The target is shikimate kinase from Alphaproteobacteria, an enzyme of the pathway that supplies aromatic amino acids. The site is a mostly helical patch of its surface, where nonpolar side chains lie among charged ones.

Target sequence: MTQGRNSPPSAAQAGENASGDAPFAPAPPMPDAAGLAKLGEMIDRPVVLVGLMGVGKSTIGRRLAQSLGTPFVDADDAVVEAAQMSIPEIFERFGEAYFRDGERRVIARLIEDSQNRPYIIATGGGAFADDETRALILDKAYAIWLDSDLDTLVERVSRKSNRPLLKGKDARSVLADLMAKRGPAYAEAPIRVVSDGGPQTNSVARILAALEEHLT

Our starting point, a minibinder of 70 residues: DEEEQDAAAARTLRAILERFPEKELNAPDGEELREEFKEAIKRLPQKYKLSREAHDEVAKISFDRLFPER

Folding the sequences together gives this model.
């Protein structure tokens, strides 16, 4: 039995991903305390994280806020609190259009209430696709597109079941379609940061470096 | 019975809306008032057994008060 010989390890694929030809740039180091304080003083409006479901906007946003010592809010959580309903319930009872209208109103309030200071806002995957919301974020905030490859997104959303756009559907197909439809909107964000499959602290470090570059 | 609960809740909701005018809730310093409003609304289904339709209507009305159309 020679299965090992007939099933060669994909050393070329693994070696290419593990070699110096790897497609991912290493994350920059986290700033020290003085660097974080200086960056926080330069941030004079809310930082809004946008991107597809599964990129980790809320987790990354919360860690980013902790690093900067700033407030954090997830816009989806704010909608849920105000409506006293989960997002799947809102979709079921009132429909997507009603949810999008409420989402728009909530995000506008969050941005308005956080002017002139650092404040981290994570948004749902469809928020930046809305023309009015996108225009407001681009005018009044620092928009950061957290971008991930399709494989990473599929894995992350498969761990959660509270996503109404995925109900009863193939996650890969839905995410690929959303990526194609919403990608042009996300690309309008002035800052793009890769959220790869690595530790979330890598994404935070990349965001901090990108913010410093943008502000200087 | 259920209709009586819904009617009592509607009267209470109306009283809450009068206590929390839209302009004050939406003022720049209205965050504490908005929290107080949310707590008052949260108590309605704790005090009354609402029909599904009444619960949905309360949710819509309270949300619109907190976040009115521009």
């Amino acid at each position: 039995m020679t299965q090992g010989r007939n099933s060669p390890p994909s050393a070329a694929q693994a070696g290419e991903n593990a070699s110096g030809d790897a497609p991912f740039a290493p994350a920059p180091p986290m700033p020290d305390a003085a660097g974080l304080a200086k960056l926080g003083e330069m941030i004079d409006r809310p930082v809004v994280l946008v991107g597809l479901m599964g990129v980790g906007k809320s987790t990354i946003g919360r860690r980013l806020a902790q690093s900067l010592g700033t407030p954090f809010v997830d816009a989806d959580d704010a909608v849920v609190e105000a409506a006293q309903m989960s997002i799947p319930e809102i979709f079921e009872r009132f429909g997507e259009a009603y949810f999008r209208d409420g989402e728009r109103r909530v995000i506008a309030r969050l941005i308005e209430d956080s002017q002139n200071r650092p404040y981290i806002i994570a948004t749902g995957g469809g928020a930046f696709a809305d023309d009015e919301t996108r225009a407001l974020i681009l005018d009044k905030a620092y928009a950061i597109w957290l971008d991930s490859d399709l494989d990473t997104l599929v894995e992350r959303v498969s761990r959660k079941s509270n996503r109404p756009l995925l109900k009863g559907k193939d996650a890969r197909s839905v995410l690929a379609d959303l990526m194609a439809k919403r990608g042009p909107a996300y690309a309008e964000a002035p800052i793009r940061v890769v959220s790869d499959g690595g530790p979330q602290t890598n994404s935070v470090a990349r965001i901090l470096a990108a913010l410093e570059e943008h502000l200087t | 019975d259920e209709e009586e609960q819904d009617a009592a809740a509607a009267r209470t909701l109306r009283a809450i809306l009068e206590r929390f005018p839209e302009k004050e809730l939406n003022a720049p310093d209205g965050e504490e008032l908005r929290e107080e409003f949310k707590e008052a609304i949260k108590r309605l289904p704790q005090k009354y057994k609402l029909s599904r339709e009444a619960h949905d209507e309360v949710a819509k009305i309270s949300f619109d008060r907190l976040f009115p159309e521009r």

The binder's fourth helix and the loop after it lie across the target's A82, A83, F94 and V106, with the target's E81, R93, R105 and R109 around the edges. Every structure and outcome here comes from a model's prediction, and none from an experiment. Each step edits the binder and is compared with the parent sequence, the best design so far.

We begin with E35K/L66I, whose predicted grip on the target neither tightens nor loosens. The binder's E35, in helix 3, sits near the target's like-charged E81; lysine removes that pairing but finds no lasting partner. In helix 4, isoleucine keeps leucine's contact with the target's A82 and its backbone hydrogen bond to R109. We keep neither edit.

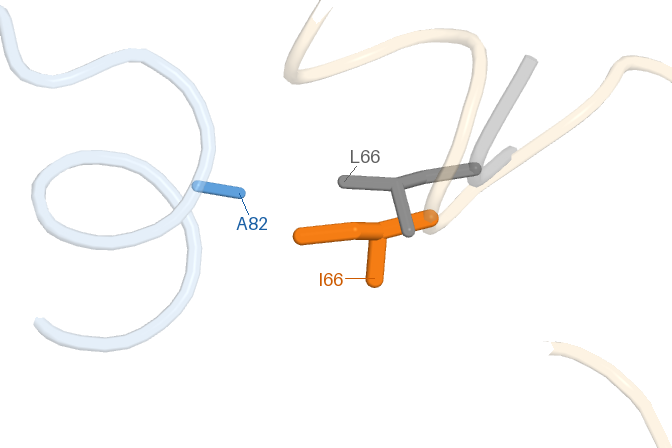
L66I beside the target's A82, with the old side chain in gray, the new one in orange and target residues in blue. Each close-up shows one of several predicted models, with close polar atoms joined by dashes; the text follows the consensus of the predictions, so the two can differ.

Here H55R/K60P is examined. Predicted binding is greatly diminished, and we discard the pair. Both positions are in helix 4, where H55 grazes the target's M85 and R93, and K60 rests against its F94 and Y98. The variant cannot be placed reliably. Proline probably disrupts the helix, though the arginine may contribute too.

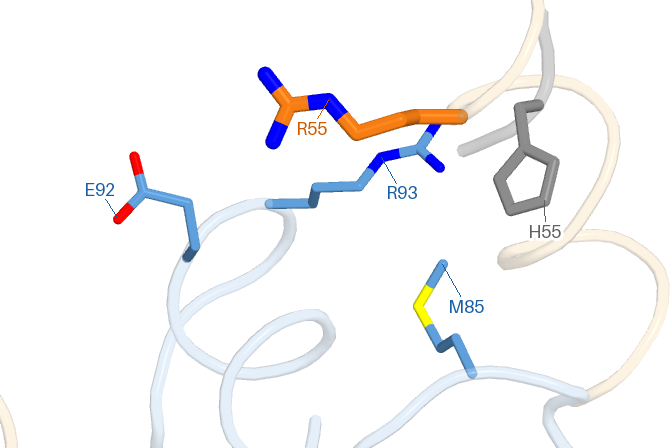
H55R with the target's M85, E92 and R93.

The effect of R52K on predicted binding is neutral. The binder's R52, in helix 4, lies near another positive charge, the target's R93. Lysine only brushes that residue, but easing the apparent repulsion brings no benefit, so arginine stays.

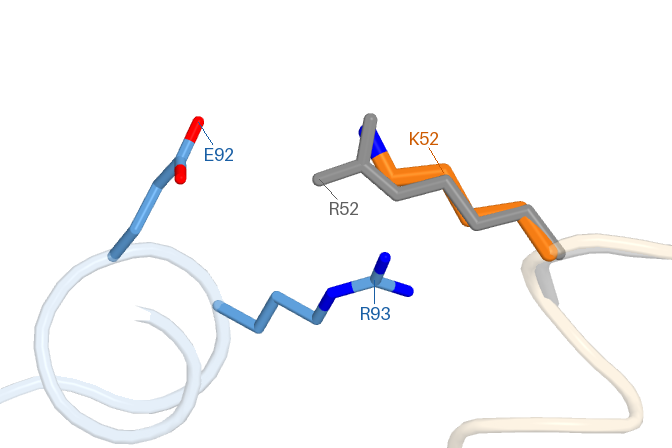
R52K with the target's E92 and R93.

For K38Q/F63W, the computed result is a loss relative to the parent sequence. Glutamine in helix 3 gives up K38's salt bridge to the target's E81. In helix 4, F63 nestles among the target's A82, A83, G102, R105 and V106; tryptophan reaches V79 but leaves A83 and R105. The larger ring may fit less well, but either edit could be responsible, and both are dropped.

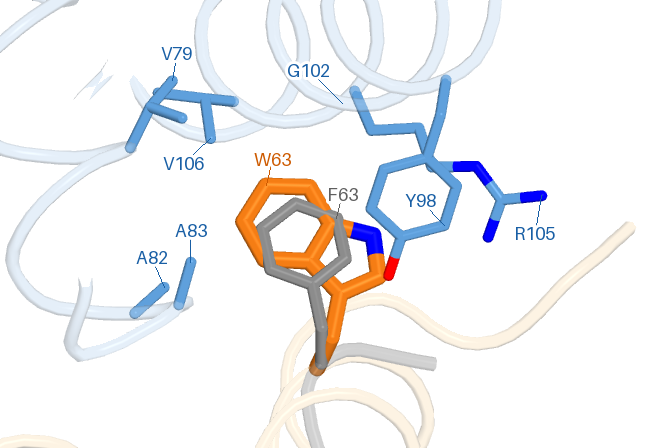
F63W among the target's V79, A82, A83, G102, R105 and V106.

The modelled grip of the N26S variant is about the same as before. In helix 2, N26 hydrogen-bonds to the target's R109, which the shorter serine scarcely reaches. That bond therefore seems dispensable. The parent sequence stands.

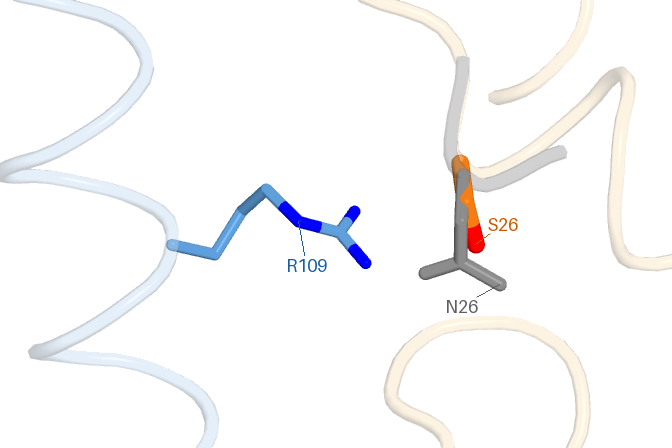
N26S near the target's R109.

Next we examine R52K/A59P. It sharply reduces predicted binding, and we set it aside. The binder's A59 lies midway along helix 4, lightly touching the target's A83 and M85, and the variant has no dependable placement. Since R52K alone is neutral, suspicion falls on proline, which lacks the backbone hydrogen that a helix needs for its internal bonding.

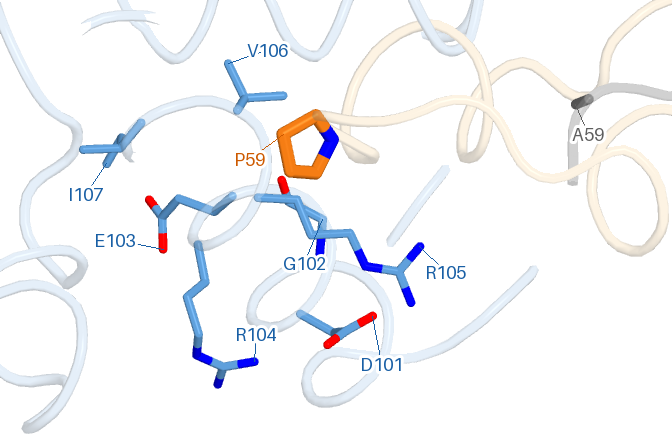
A59P, with the variant overlaid on the earlier design's pose, shown with the target's D101 through I107.

The effect of A59V/F67V on computed binding is neutral. Valine at 59 settles against the target's A83, M85 and F94, which is more contact than alanine makes. Valine at 67, in the closing loop, holds on to the target's R105 and V106 but loses the ring's contact with A82 and R109. A gain may be offsetting a loss. Neither edit goes forward.

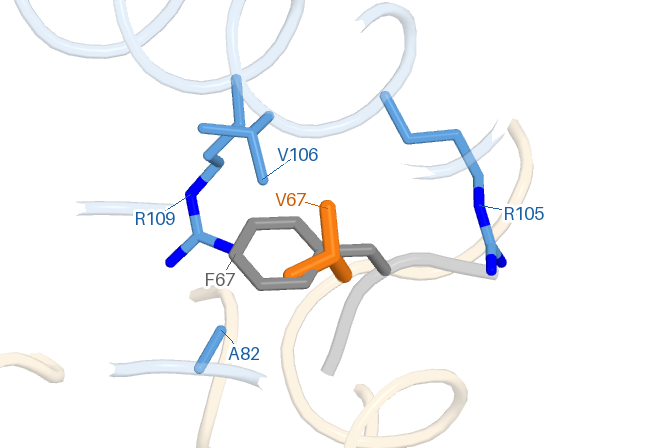
F67V with the target's A82, R105, V106 and R109.

With N26A/P68Q, predicted binding falls below that of the parent sequence. Alanine gives up N26's hydrogen bond to the target's R109. Glutamine replaces a loop proline that hardly meets the target, and its backbone bonds to R109. Meanwhile the binder's R70 approaches that same positive charge, and its K60 leaves the target's Y98. Because serine at 26 is tolerated, a disturbed loop is a plausible cause, though unproven. We drop both edits.

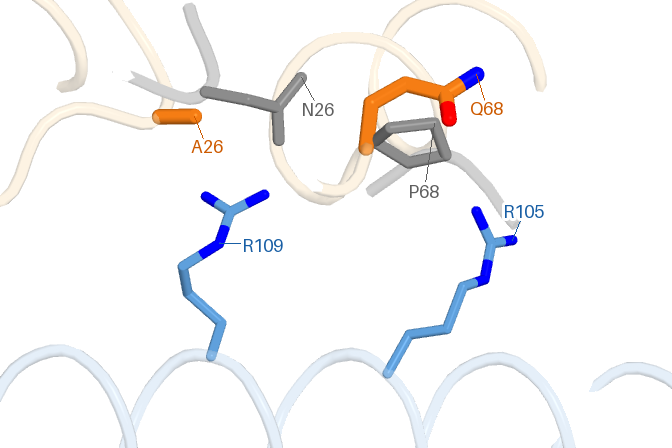
P68Q and N26A with the target's R105 and R109.

The predicted grip of the R52I/D56Y variant loosens. Isoleucine at 52 has no stable partner. One helical turn along, tyrosine trades D56's salt bridge with the target's R93 for contact across M85, R93 and F94, while the binder's L66 slips off the target's A82. A bulky ring may shift the helix, but the edits are not separated, and we keep neither.

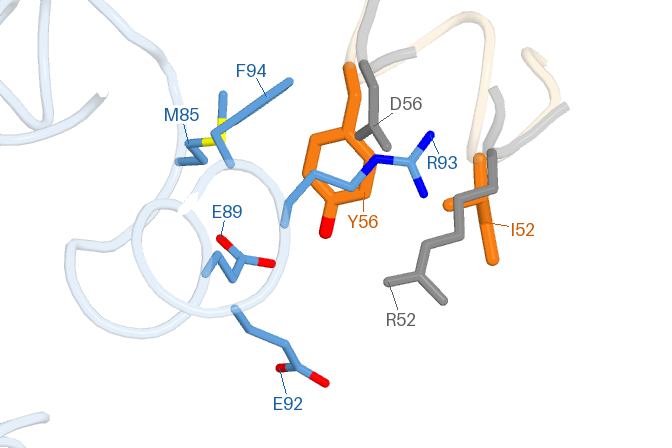
D56Y and R52I with the target's M85, E92, R93 and F94.

Now consider D56W/F63H. Modelled binding is severely diminished, so the parent sequence remains. No trustworthy complex emerges, leaving only the old contacts to reason from. Tryptophan brings bulk to where aspartate meets the target's R93 and F94, and histidine puts a polar ring into the largely nonpolar hollow that F63 fills. Either could do the damage.

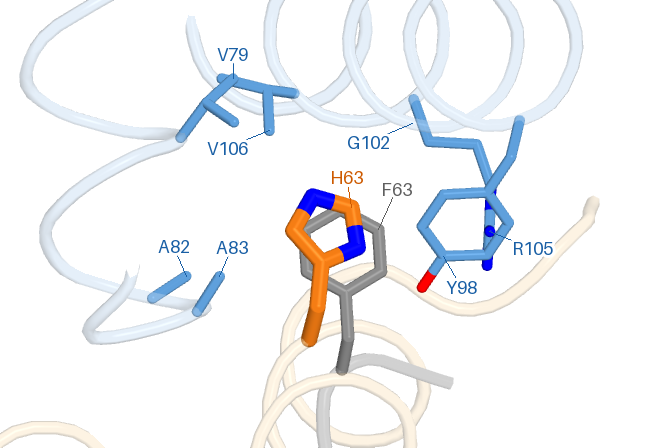
F63H among the target's V79, A82, A83, G102, R105 and V106.

The effect of D56A on predicted binding is favorable. Alanine still touches the target's F94 but gives up the salt bridge to R93. Its neighbors find new partners: the binder's R52 pairs with the target's E92, and H55 lies against M85 and hydrogen-bonds to the backbone of Q84. Alanine suits a helix, and removing the acid may free R52 to reach across. So a salt bridge is not always worth keeping. This becomes the parent sequence.

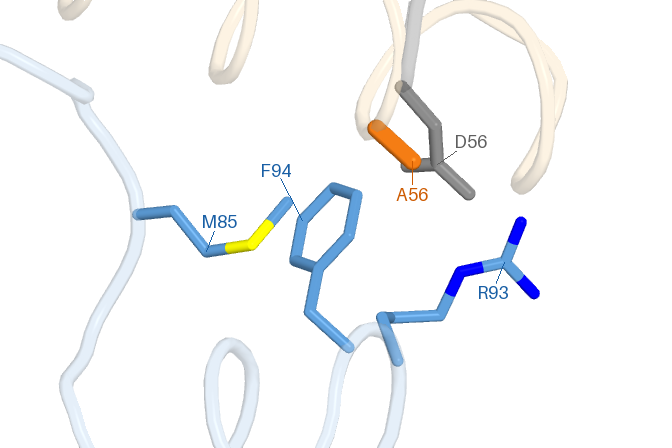
D56A with the target's M85, R93 and F94.

For K42D/D64P, the prediction is a large loss relative to the parent sequence, and we retain neither edit. K42, in helix 3, rests on the target's Q84, and D64, late in helix 4, forms a salt bridge with its R105. The variant has no reliable pose. Proline removes the charge and probably strains the helix, while the short, acidic side chain at 42 may add to the cost.

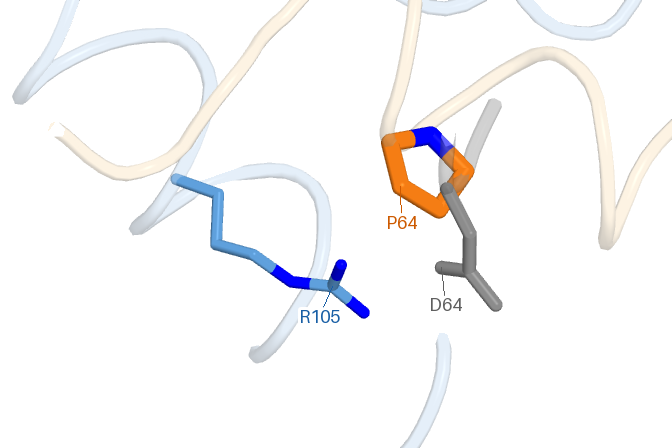
D64P, with the variant overlaid on the earlier design's pose, near the target's R105.

The computed grip of the N26S/K38I variant tightens. Serine again only skims the target's R109. Isoleucine keeps lysine's contact with the target's E81 without the salt bridge. The binder's E35 is no longer close to that acid, and its H55 switches its hydrogen bond from the target's Q84 to R93. The earlier neutral result for N26S points toward K38I, although that test used a different parent. Both edits are carried forward.

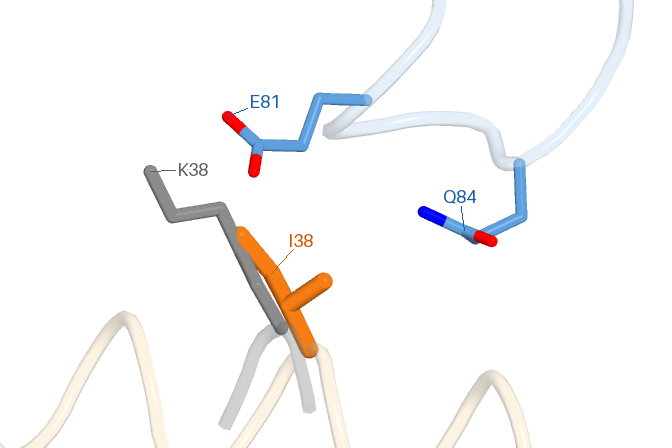
K38I with the target's E81 and Q84.

Here we examine A56K/F67Y. Predicted binding is enhanced, and the pair joins the parent sequence. Lysine stays against the target's F94 and adds a hydrogen bond to the backbone of R93, a reach that its long, flexible chain allows. Tyrosine preserves phenylalanine's contacts with the target's A82, R105, V106 and R109. The binder's K60 also meets F94, while its F63 loses touch with A83. We cannot divide the credit between the edits.

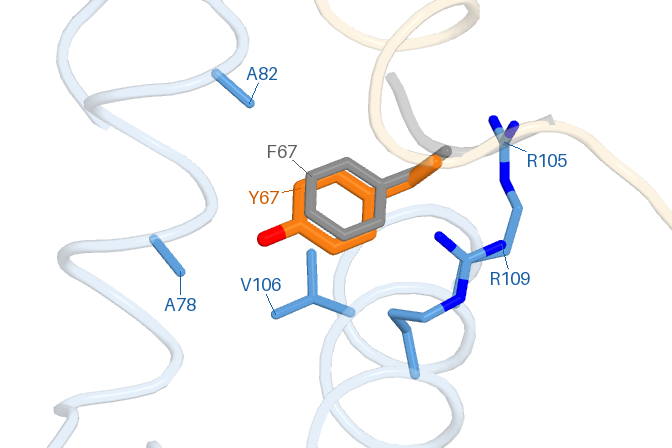
F67Y with the target's A82, R105, V106 and R109.

The effect of A59I on modelled binding is detrimental. Alanine by now sits against the target's A83 and M85; isoleucine keeps A83 and exchanges M85 for F94. Farther along, the binder's S62 loses its hydrogen bond to the backbone of the target's A82, and F63 leaves V79 and R105. New contacts, from the binder's K60 to Y98 and E69 to R105, do not compensate. Valine is tolerated in an earlier pair, but the larger isoleucine may wedge the helix away. Alanine stays.

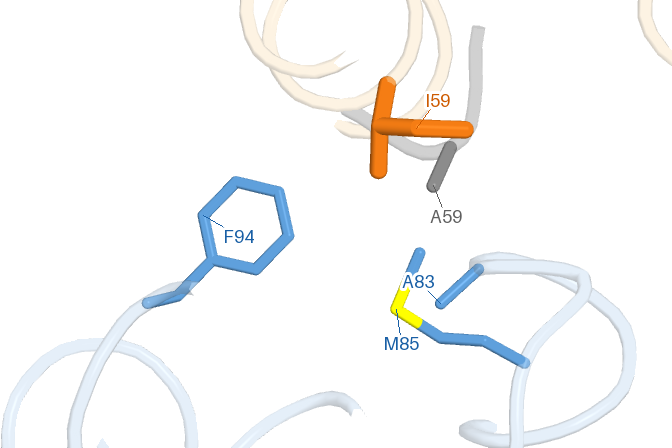
A59I with the target's A83, M85 and F94.

The best design overall thus carries N26S/K38I/D56K/F67Y, with position 56 reached by way of alanine. It is predicted to bind far better than the start, and its interface is modelled with confidence.

Final sequence: DEEEQDAAAARTLRAILERFPEKELSAPDGEELREEFIEAIKRLPQKYKLSREAHKEVAKISFDRLYPER

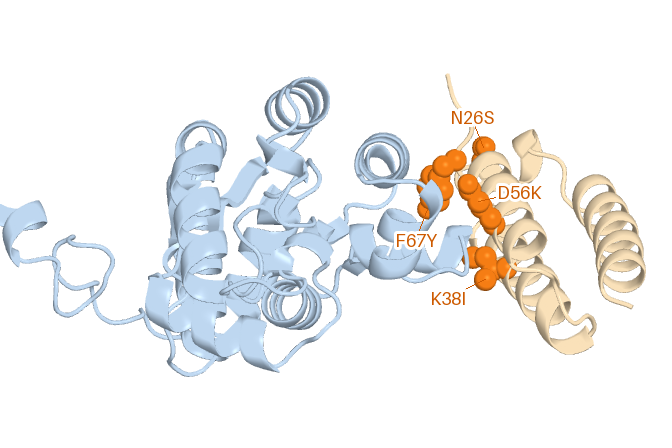
The whole final complex, with the target in pale blue, the binder in pale orange and side chains that differ from the start as orange spheres.

So what does this target want? The predictions favor an unbroken fourth helix, with phenylalanine at binder position 63 filling the hollow formed by the target's V79, A82, G102, R105 and V106. Beside it they favor leucine or isoleucine at 66 and an aromatic ring at 67, though valine there is tolerated alongside A59V. Position 59 does best to stay small, apparently letting the binder's S62 reach the target's backbone.

Around that core, the favored design pairs its D64 with the target's R105 and its R52 with E92, and lays K60 against the target's F94. Position 56 does better with alanine, or with lysine alongside Y67, than with aspartate. Isoleucine at 38 can rest on the target's E81 without a charge, and serine suffices at 26, where it hydrogen-bonds to the target's R109 in the final model.

The predictions argue against proline within helix 4 and isoleucine at 59. More tentatively, since these appear only in pairs, they disfavor large rings at 56, tryptophan or histidine at 63, and glutamine in place of the loop proline at 68.